# Antibody recognition of a CPXCG motif-containing cysteine-rich protein

The target was a CPXCG motif-containing cysteine-rich protein from Gammaproteobacteria.

Target sequence: MTAQGLQESSVYCPYCGESISVLLNPEDVGLDYIEDCQVCCRPIEFRLREQAGGWLEAEVRSDVE

Starting antibody Fv, with VH and VL each numbered sequentially: VH: EVQLQQSGPELVKPGASVKMSCKASGYTFTDYFMHWVKQKPGQGLEWIGFIDPYTDYTKYNEKFKGKATLTSDKSSSTAYMELSSLTSKDSAVYYCARDNFGKGGLLYWGQGTTLTVSS VL: DVLMTQTPLSLPVSLGDQASISCRSSQSNLSSNVNNLFEWYLQKPGQSPKLLIYKISNRDSGVPDRFSGSGSGTDFTLKISRVEAEDLGVYYCFQPGSRGSTFGGGTKLEIK

Here is the predicted structure of the unmutated complex.
Amino acid sequence: MTAQGLQESSVYCPYCGESISVLLNPEDVGLDYIEDCQVCCRPIEFRLREQAGGWLEAEVRSDVE
Amino acid sequence: EVQLQQSGPELVKPGASVKMSCKASGYTFTDYFMHWVKQKPGQGLEWIGFIDPYTDYTKYNEKFKGKATLTSDKSSSTAYMELSSLTSKDSAVYYCARDNFGKGGLLYWGQGTTLTVSS
Amino acid sequence: DVLMTQTPLSLPVSLGDQASISCRSSQSNLSSNVNNLFEWYLQKPGQSPKLLIYKISNRDSGVPDRFSGSGSGTDFTLKISRVEAEDLGVYYCFQPGSRGSTFGGGTKLEIK
Repeated sequence: MTAQGLQESSVYCPYCGESISVLLNPEDVGLDYIEDCQVCCRPIEFRLREQAGGWLEAEVRSDVE
Repeated sequence: EVQLQQSGPELVKPGASVKMSCKASGYTFTDYFMHWVKQKPGQGLEWIGFIDPYTDYTKYNEKFKGKATLTSDKSSSTAYMELSSLTSKDSAVYYCARDNFGKGGLLYWGQGTTLTVSS
Repeated sequence: DVLMTQTPLSLPVSLGDQASISCRSSQSNLSSNVNNLFEWYLQKPGQSPKLLIYKISNRDSGVPDRFSGSGSGTDFTLKISRVEAEDLGVYYCFQPGSRGSTFGGGTKLEIK
């Protein structure tokens, strides 16, 4: 968990394919949450993983898959 | 088909440790988190924690820190839970349960492993 | 950390009755991203728990439509519109959370 709490990252939207910026909260590791794509407004399902060294990686899926 | 096959019943003495297993099949083991749940006889469910088999990251219920240790083996698609310093309060059925990324929920459950700690 | 208060502890019914089971969480710092995570499970005697409802109101595959989930914030409800014999057992709510996940204490649905 970082002192600032949030980590900036990018993902590809599973609906429209655009690269979008996201803010990742270490406290949400293991939770399934939703953020809308900034471009197409479709709901992206997120899962956070914590890698060695404490950095976060987001896995994304569409809500229909 | 997705299956979680847990190891058989354990009868152990107080003060010992036990390591039980949960073998997964029918899906890619590292794509999902594995949760563990305790249920004492005639009582409710308690969440113990989860492991991410891809990164080996673990998160524990505070009550189980120092009691439970979660590990996994990617090559055998098996999750493990070790319980240490056993007392009669540890006698319970223990379940593994796979999460359901994208939908939510603990969708697949093992059959449970019964642990009896007796003098 | 999180307290989950599930009521009632025992719910005696006649077959065909409506049933309502409530859970209230004590979580004070809910992120808007995860406030829709809430689940219901049924455990029949001698069996593993089975997922009924995920994300507050979505029925898992094969769950009859007489089961409905609702709620928001800290208050969540499971309703069964007409109880059948196969619905008997112990119901648990479950809230995934940032600092750990919590089951409710259970509600035994039984014939009276």

All structures and binding outcomes described here were predicted by computation, and none was measured.

## 1. VH D99Q

Computed binding stayed about level with VH D99Q, and the starting design remained the reference. In CDR-H3, the aspartate had formed a salt bridge with target R47. Glutamine instead made a hydrogen bond to the backbone of target G30, which may have compensated for the lost charge pair.

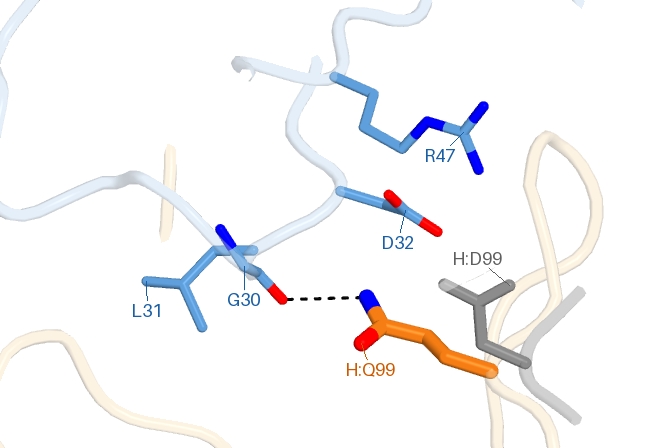
VH D99Q, with the old side chain in gray, the new one in orange, and target G30, L31, D32 and R47 in blue. Dashes in these pictures mark polar contacts in a single prediction; only those that persist from model to model count as bonds in the text.

## 2. VH K103L/VL P96V

The VH K103L/VL P96V variant underperformed the reference in silico and was set aside. VH K103 in CDR-H3 had only grazed target E45, as VL P96 in CDR-L3 had target L31. The variant could not be placed reliably on the target, and such marginal contacts did not explain the decline.

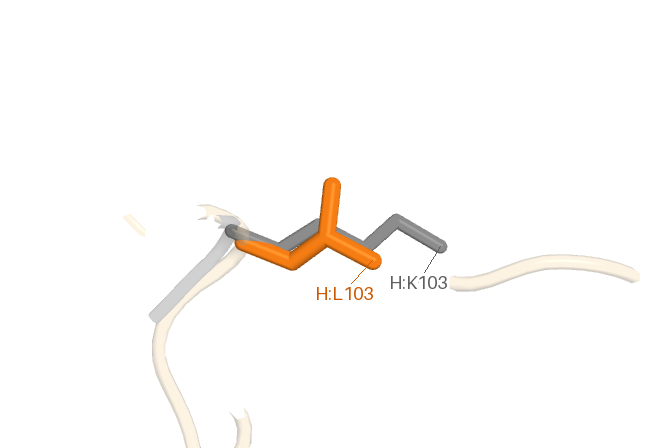
VH K103L, with no target residue near enough to be drawn.

## 3. VL N33I/V34H

With VL N33I/V34H, computed binding went up sharply, and this design became the reference. In CDR-L1, isoleucine lay against target Y33 as asparagine had. Histidine kept valine's contacts with target L31 and Y33 and also reached target D28, packing against it and forming a hydrogen bond. Elsewhere, VH F101 gained contact with target E45, while VH F33 lost contact with target R49.

A more hydrophobic neighbour for the tyrosine and a polar partner for the aspartate could both have helped, but neither replacement was tested alone.

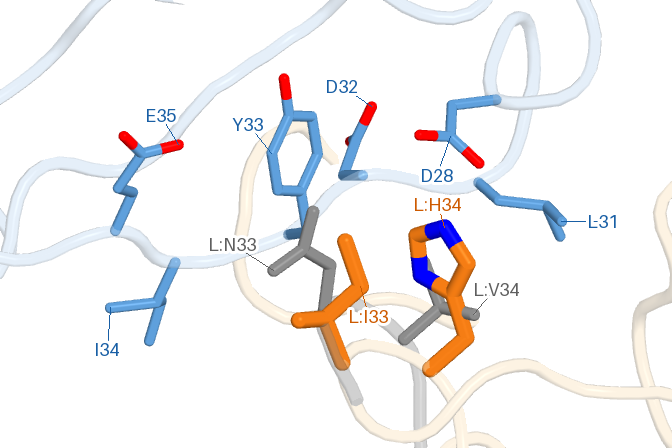
VL N33I/V34H beside target D28, L31, D32 and Y33.

## 4. VH F50Y

VH F50Y was expected to reduce affinity greatly and was not kept. The CDR-H2 phenylalanine had rested on target V29 and G30, whereas tyrosine gave no dependable model of the complex. Since only a hydroxyl was added, the site probably lacked either room for it or a hydrogen-bonding partner.

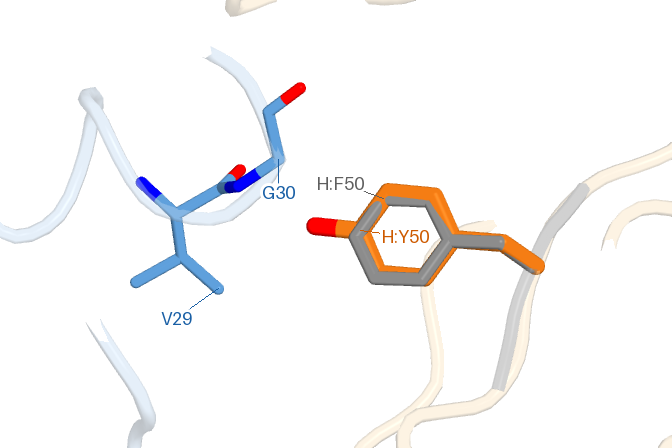
VH F50Y superimposed on the reference pose, with target V29 and G30.

## 5. VH F50W/T55W

Computed binding went down steeply with VH F50W/T55W, leaving the reference unchanged. VH W50 still touched target V29 and G30. VH T55, also in CDR-H2, had packed against target E50 and Q51 and bonded to the E50 backbone. Tryptophan kept that packing, reached target R49 and hydrogen-bonded to target E57, but lost the backbone bond.

VH Y57 gained a hydrogen bond to target E50, yet VH K59 lost its bond to the target V29 backbone, and VH D31 approached the like-charged target E59. The two large rings may have disturbed a fit that their added contacts could not make up for.

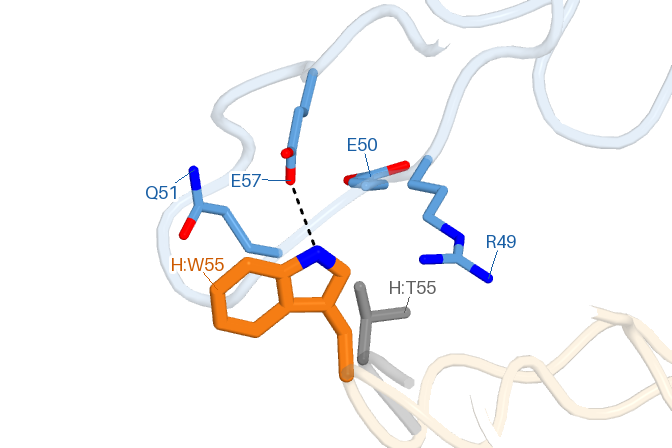
VH T55W among target R49, E50, Q51 and E57.

## 6. VH D31S/F101W

VH D31S/F101W roughly matched the reference in silico and was not carried forward. VH position 31 in CDR-H1 bonded to target R49 through its own backbone, which serine did equally. In CDR-H3, tryptophan covered target F46, R47, E59 and R61 as phenylalanine had, exchanged target E45 for V60, and made a backbone hydrogen bond to target R61. Either ring appeared to suit this strand surface.

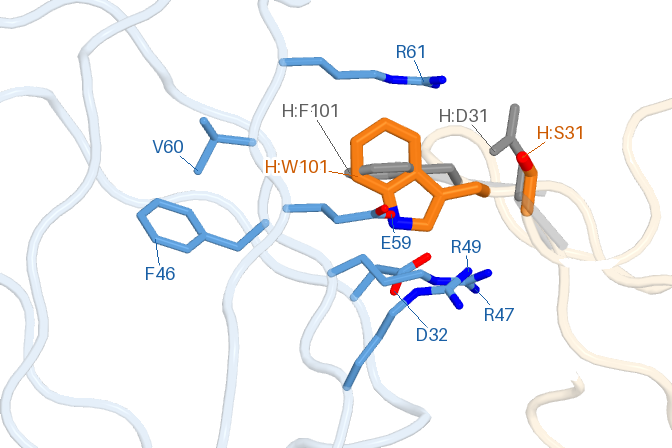
VH D31S/F101W with target F46, R47, R49, E59, V60 and R61.

## 7. VH Y32E/F33I

The CDR-H1 pair VH Y32E/F33I underperformed by a wide margin in silico and was dropped. Glutamate formed a salt bridge with target R47, which tyrosine had only brushed. Isoleucine, however, kept only the target G30 contact of a phenylalanine that had also lain against target R47.

VL H34 lost its hydrogen bond to target D28 and its contact with L31, and VH F50 parted from target V29. These losses apparently outweighed the gains, which included a salt bridge from VL K55 to target E45.

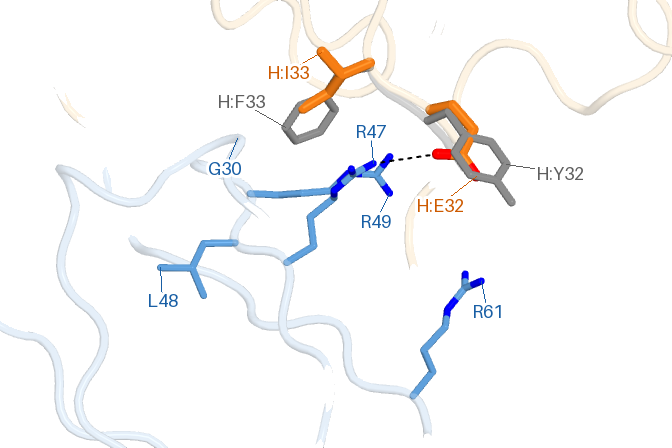
VH Y32E/F33I near target G30, R47, L48, R49 and R61.

## 8. VH Y54R/K103H

VH Y54R/K103H outperformed the reference in silico and took its place. In CDR-H2, arginine preserved tyrosine's packing against target R49 and added a salt bridge to target E59, perhaps offsetting the repulsion between the two arginines. VH F33 also regained contact with target R49. Neither lysine nor histidine at VH 103 touched the target consistently, although an indirect contribution could not be excluded.

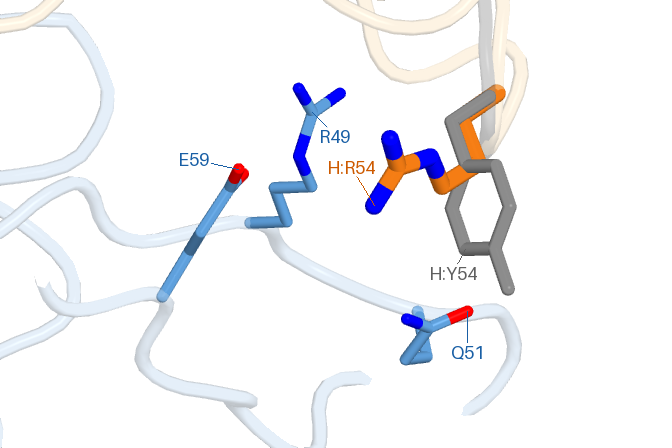
VH Y54R beside target R49, Q51 and E59.

## 9. VH D99W

VH D99W sent computed binding far down and was discarded. The aspartate that paired with target R47 was gone, and no convincing binding arrangement emerged. Because neutral glutamine had been tolerated in step 1, the bulk of tryptophan was a likelier cause than the missing charge alone.

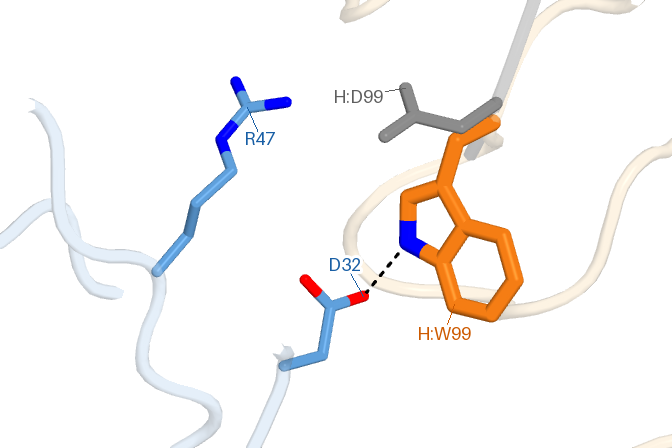
VH D99W with target D32 and R47.

## 10. VH Y32Q

The single replacement VH Y32Q was expected to enhance affinity and joined the reference. Tyrosine had made only glancing contact with target R47 and R49, whereas glutamine hydrogen-bonded to R47. VH F101 additionally reached target D32. A slimmer, flexible polar side chain seemed better able to meet the arginine's guanidinium group.

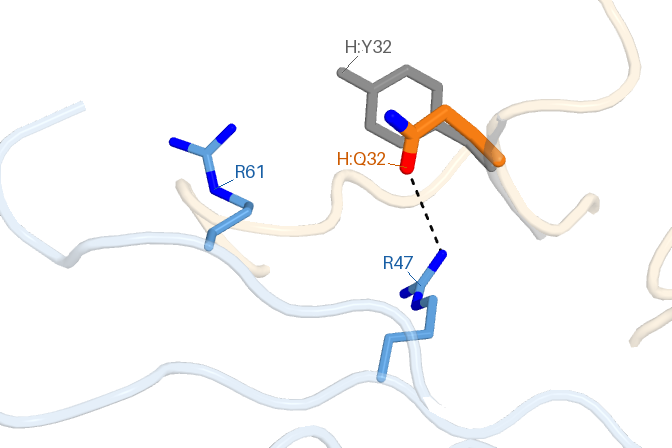
VH Y32Q beside target R47 and R61.

## 11. VH Q32W/F33D

In silico, VH Q32W/F33D underperformed severely, so the reference stood. The pair removed glutamine's hydrogen bond to target R47 along with phenylalanine's packing against target G30, R47 and R49. The variant's position on the target was uncertain. Crowding by tryptophan, a charge in place of a packed ring, or both could have been responsible.

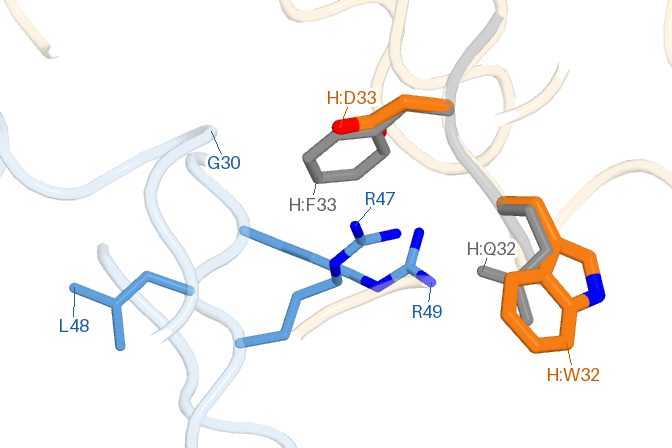
VH Q32W/F33D overlaid on the reference pose, with target G30, R47, L48 and R49.

## 12. VH D52P/VL S98L

A large reduction in affinity was expected from VH D52P/VL S98L, and neither replacement was retained. Proline in CDR-H2 still touched target R49 but could not reproduce aspartate's salt bridge. In CDR-L3, leucine contacted target L31 where serine had contacted target E27.

The antibody shifted on the target, losing the VH T30 backbone bond to target R49 and the packing of VH T55 and Y57 against target E50 and V29, respectively. Either replacement might have started that movement.

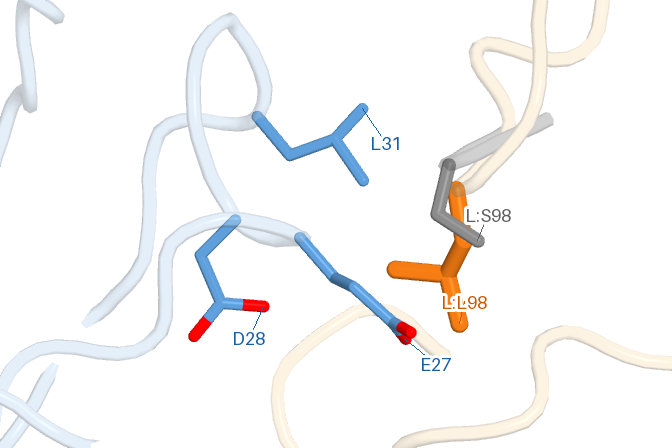
VL S98L near target E27, D28 and L31.

## 13. VH D52E/D99H

Computed binding went down heavily for VH D52E/D99H, which was rejected. The two aspartates had formed salt bridges with target R49 and R47, respectively, and no trustworthy complex was obtained without them. Glutamate kept the charge but lengthened the side chain, while histidine introduced a ring, so a poor fit at either site was plausible.

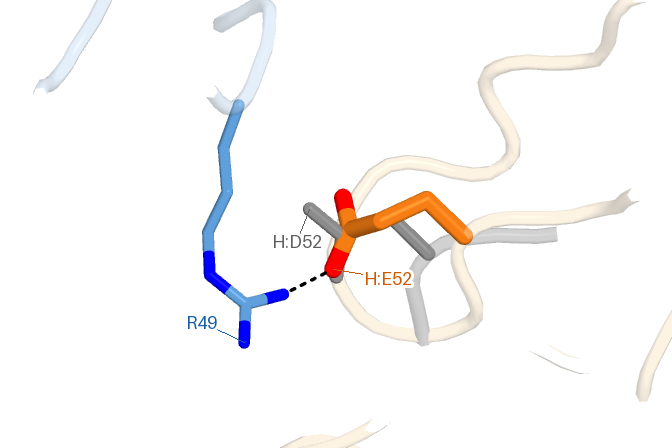
VH D52E with target R49.

## 14. VH Q32E

VH Q32E was expected to leave affinity about the same, and glutamine stayed in the reference. The hydrogen bond to target R47 became a salt bridge, whose benefit may have been cancelled by the cost of stripping water from a carboxylate. This tolerance of glutamate pointed to VH F33I as the likelier problem in step 7, although the surrounding sequence had since changed.

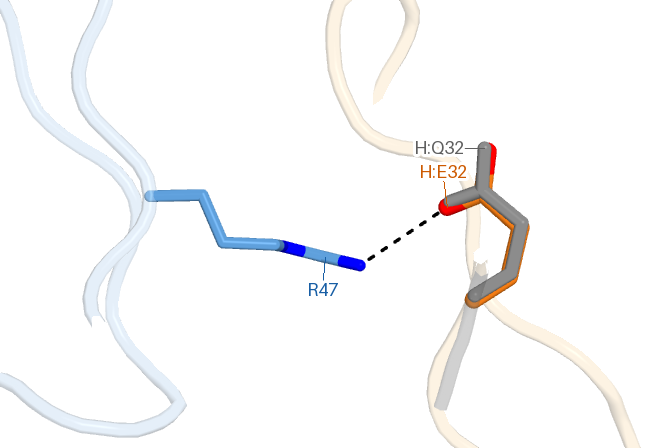
VH Q32E beside target R47.

## 15. VH Y57K/F101Q

The combination VH Y57K/F101Q greatly underperformed in silico and was not adopted. In CDR-H2, lysine gained a salt bridge to target E50 but gave up tyrosine's contact with target V29. Glutamine at VH 101 still touched target R47 and R61 and hydrogen-bonded to target E59 and, through its backbone, R61. It no longer covered target D32, E45, F46 or V60. New polar bonds seemed a poor exchange for broad aromatic packing, though the two replacements were not separated.

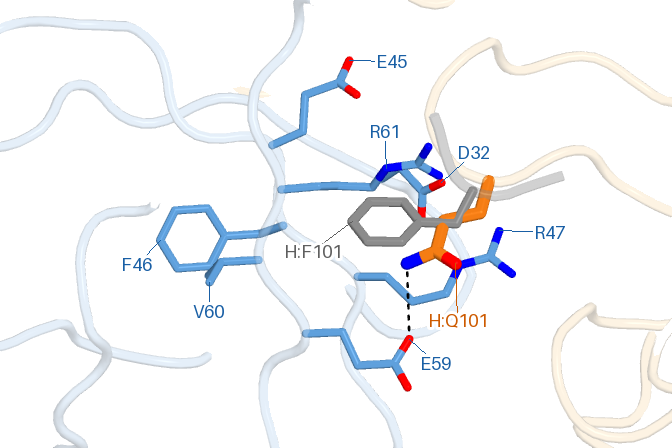
VH F101Q among target D32, E45, F46, R47, E59, V60 and R61.

## 16. VH F33D/VL H34Y

With VH F33D/VL H34Y, computed binding went far down, and the reference was kept. VH F33 had lain against target G30, R47 and R49, while VL H34 had engaged target D28, L31 and Y33. The variant yielded no reliable geometry. As in steps 7 and 11, loss of the VH F33 ring was a possible cause, but tyrosine might also have been too large for the histidine's site.

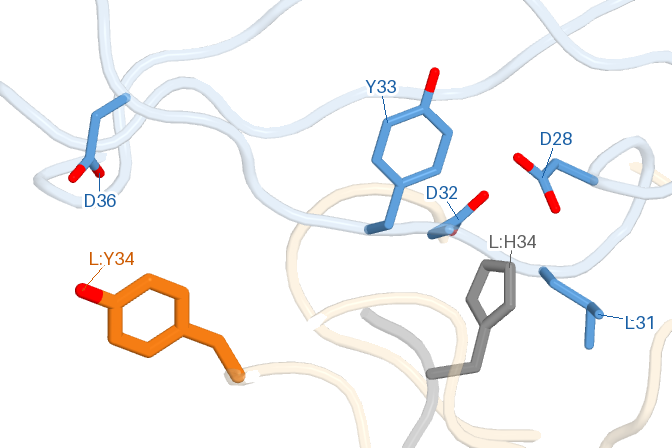
VL H34Y placed on the reference pose, with target D28, L31, D32, Y33 and D36.

## 17. VH R54W/T55N

VH R54W/T55N was expected to reduce affinity strongly and was left out. Arginine had packed against target R49, whereas tryptophan merely skimmed target R49 and Q51. Asparagine retained threonine's hydrogen bond to the target E50 backbone but lost its packing against target E50 and Q51. Looser contact along CDR-H2 probably cost more than was gained by relieving the arginine repulsion.

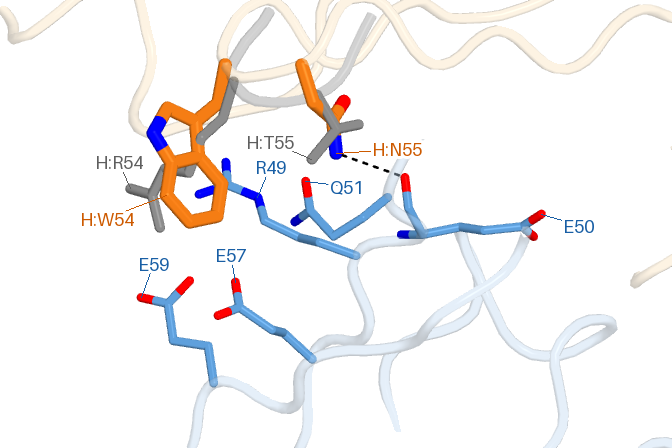
VH R54W/T55N near target R49, E50, Q51, E57 and E59.

## The resulting design

The best design was the one reached in step 10, carrying VH Y32Q/Y54R/K103H and VL N33I/V34H. It far outperformed the starting antibody in silico, and its interface was modelled with confidence.

Final sequences: VH: EVQLQQSGPELVKPGASVKMSCKASGYTFTDQFMHWVKQKPGQGLEWIGFIDPRTDYTKYNEKFKGKATLTSDKSSSTAYMELSSLTSKDSAVYYCARDNFGHGGLLYWGQGTTLTVSS VL: DVLMTQTPLSLPVSLGDQASISCRSSQSNLSSIHNNLFEWYLQKPGQSPKLLIYKISNRDSGVPDRFSGSGSGTDFTLKISRVEAEDLGVYYCFQPGSRGSTFGGGTKLEIK

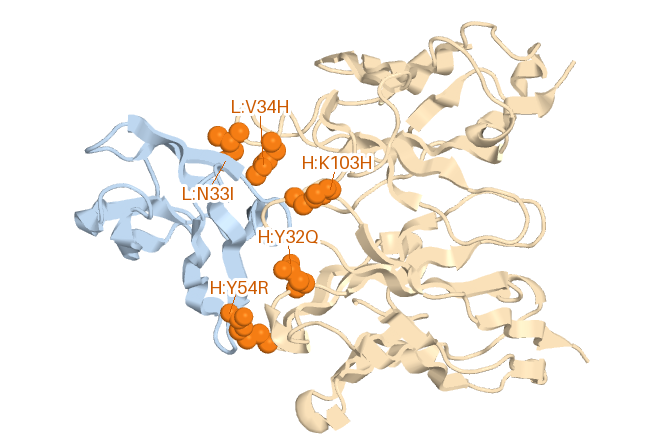
The whole final complex, with the target in pale blue, the antibody in pale orange and the side chains that differ from the start as orange spheres.

## What the predictions favored

The modelled interface centred on two target strand arginines, R47 and R49. The predictions favored compact polar partners for them: glutamine or glutamate at VH 32, aspartate at VH 52, and aspartate at VH 99, where glutamine was also tolerated. They also favored aromatic cover nearby, with phenylalanine at VH 33 and phenylalanine or tryptophan at VH 101. Arginine at VH 54 was favored together with histidine at VH 103, although its salt bridge to target E59 was absent from the final model.

Along target D28 to Y33, the preferred partners were VL I33 and H34, which combined packing with a hydrogen bond and together gave the largest computed gain. Phenylalanine at VH 50 suited target V29 and G30, while threonine at VH 55 and tyrosine at VH 57 fitted around target E50.

The clearest things to avoid were an added hydroxyl at VH 50 and a bulky ring at VH 99. Paired replacements argued, less specifically, against removing the rings at VH 33, 57 and 101, altering VH D52, or placing tryptophan in CDR-H2. Overall, the predictions favored new polar bonds only where the existing packing was preserved.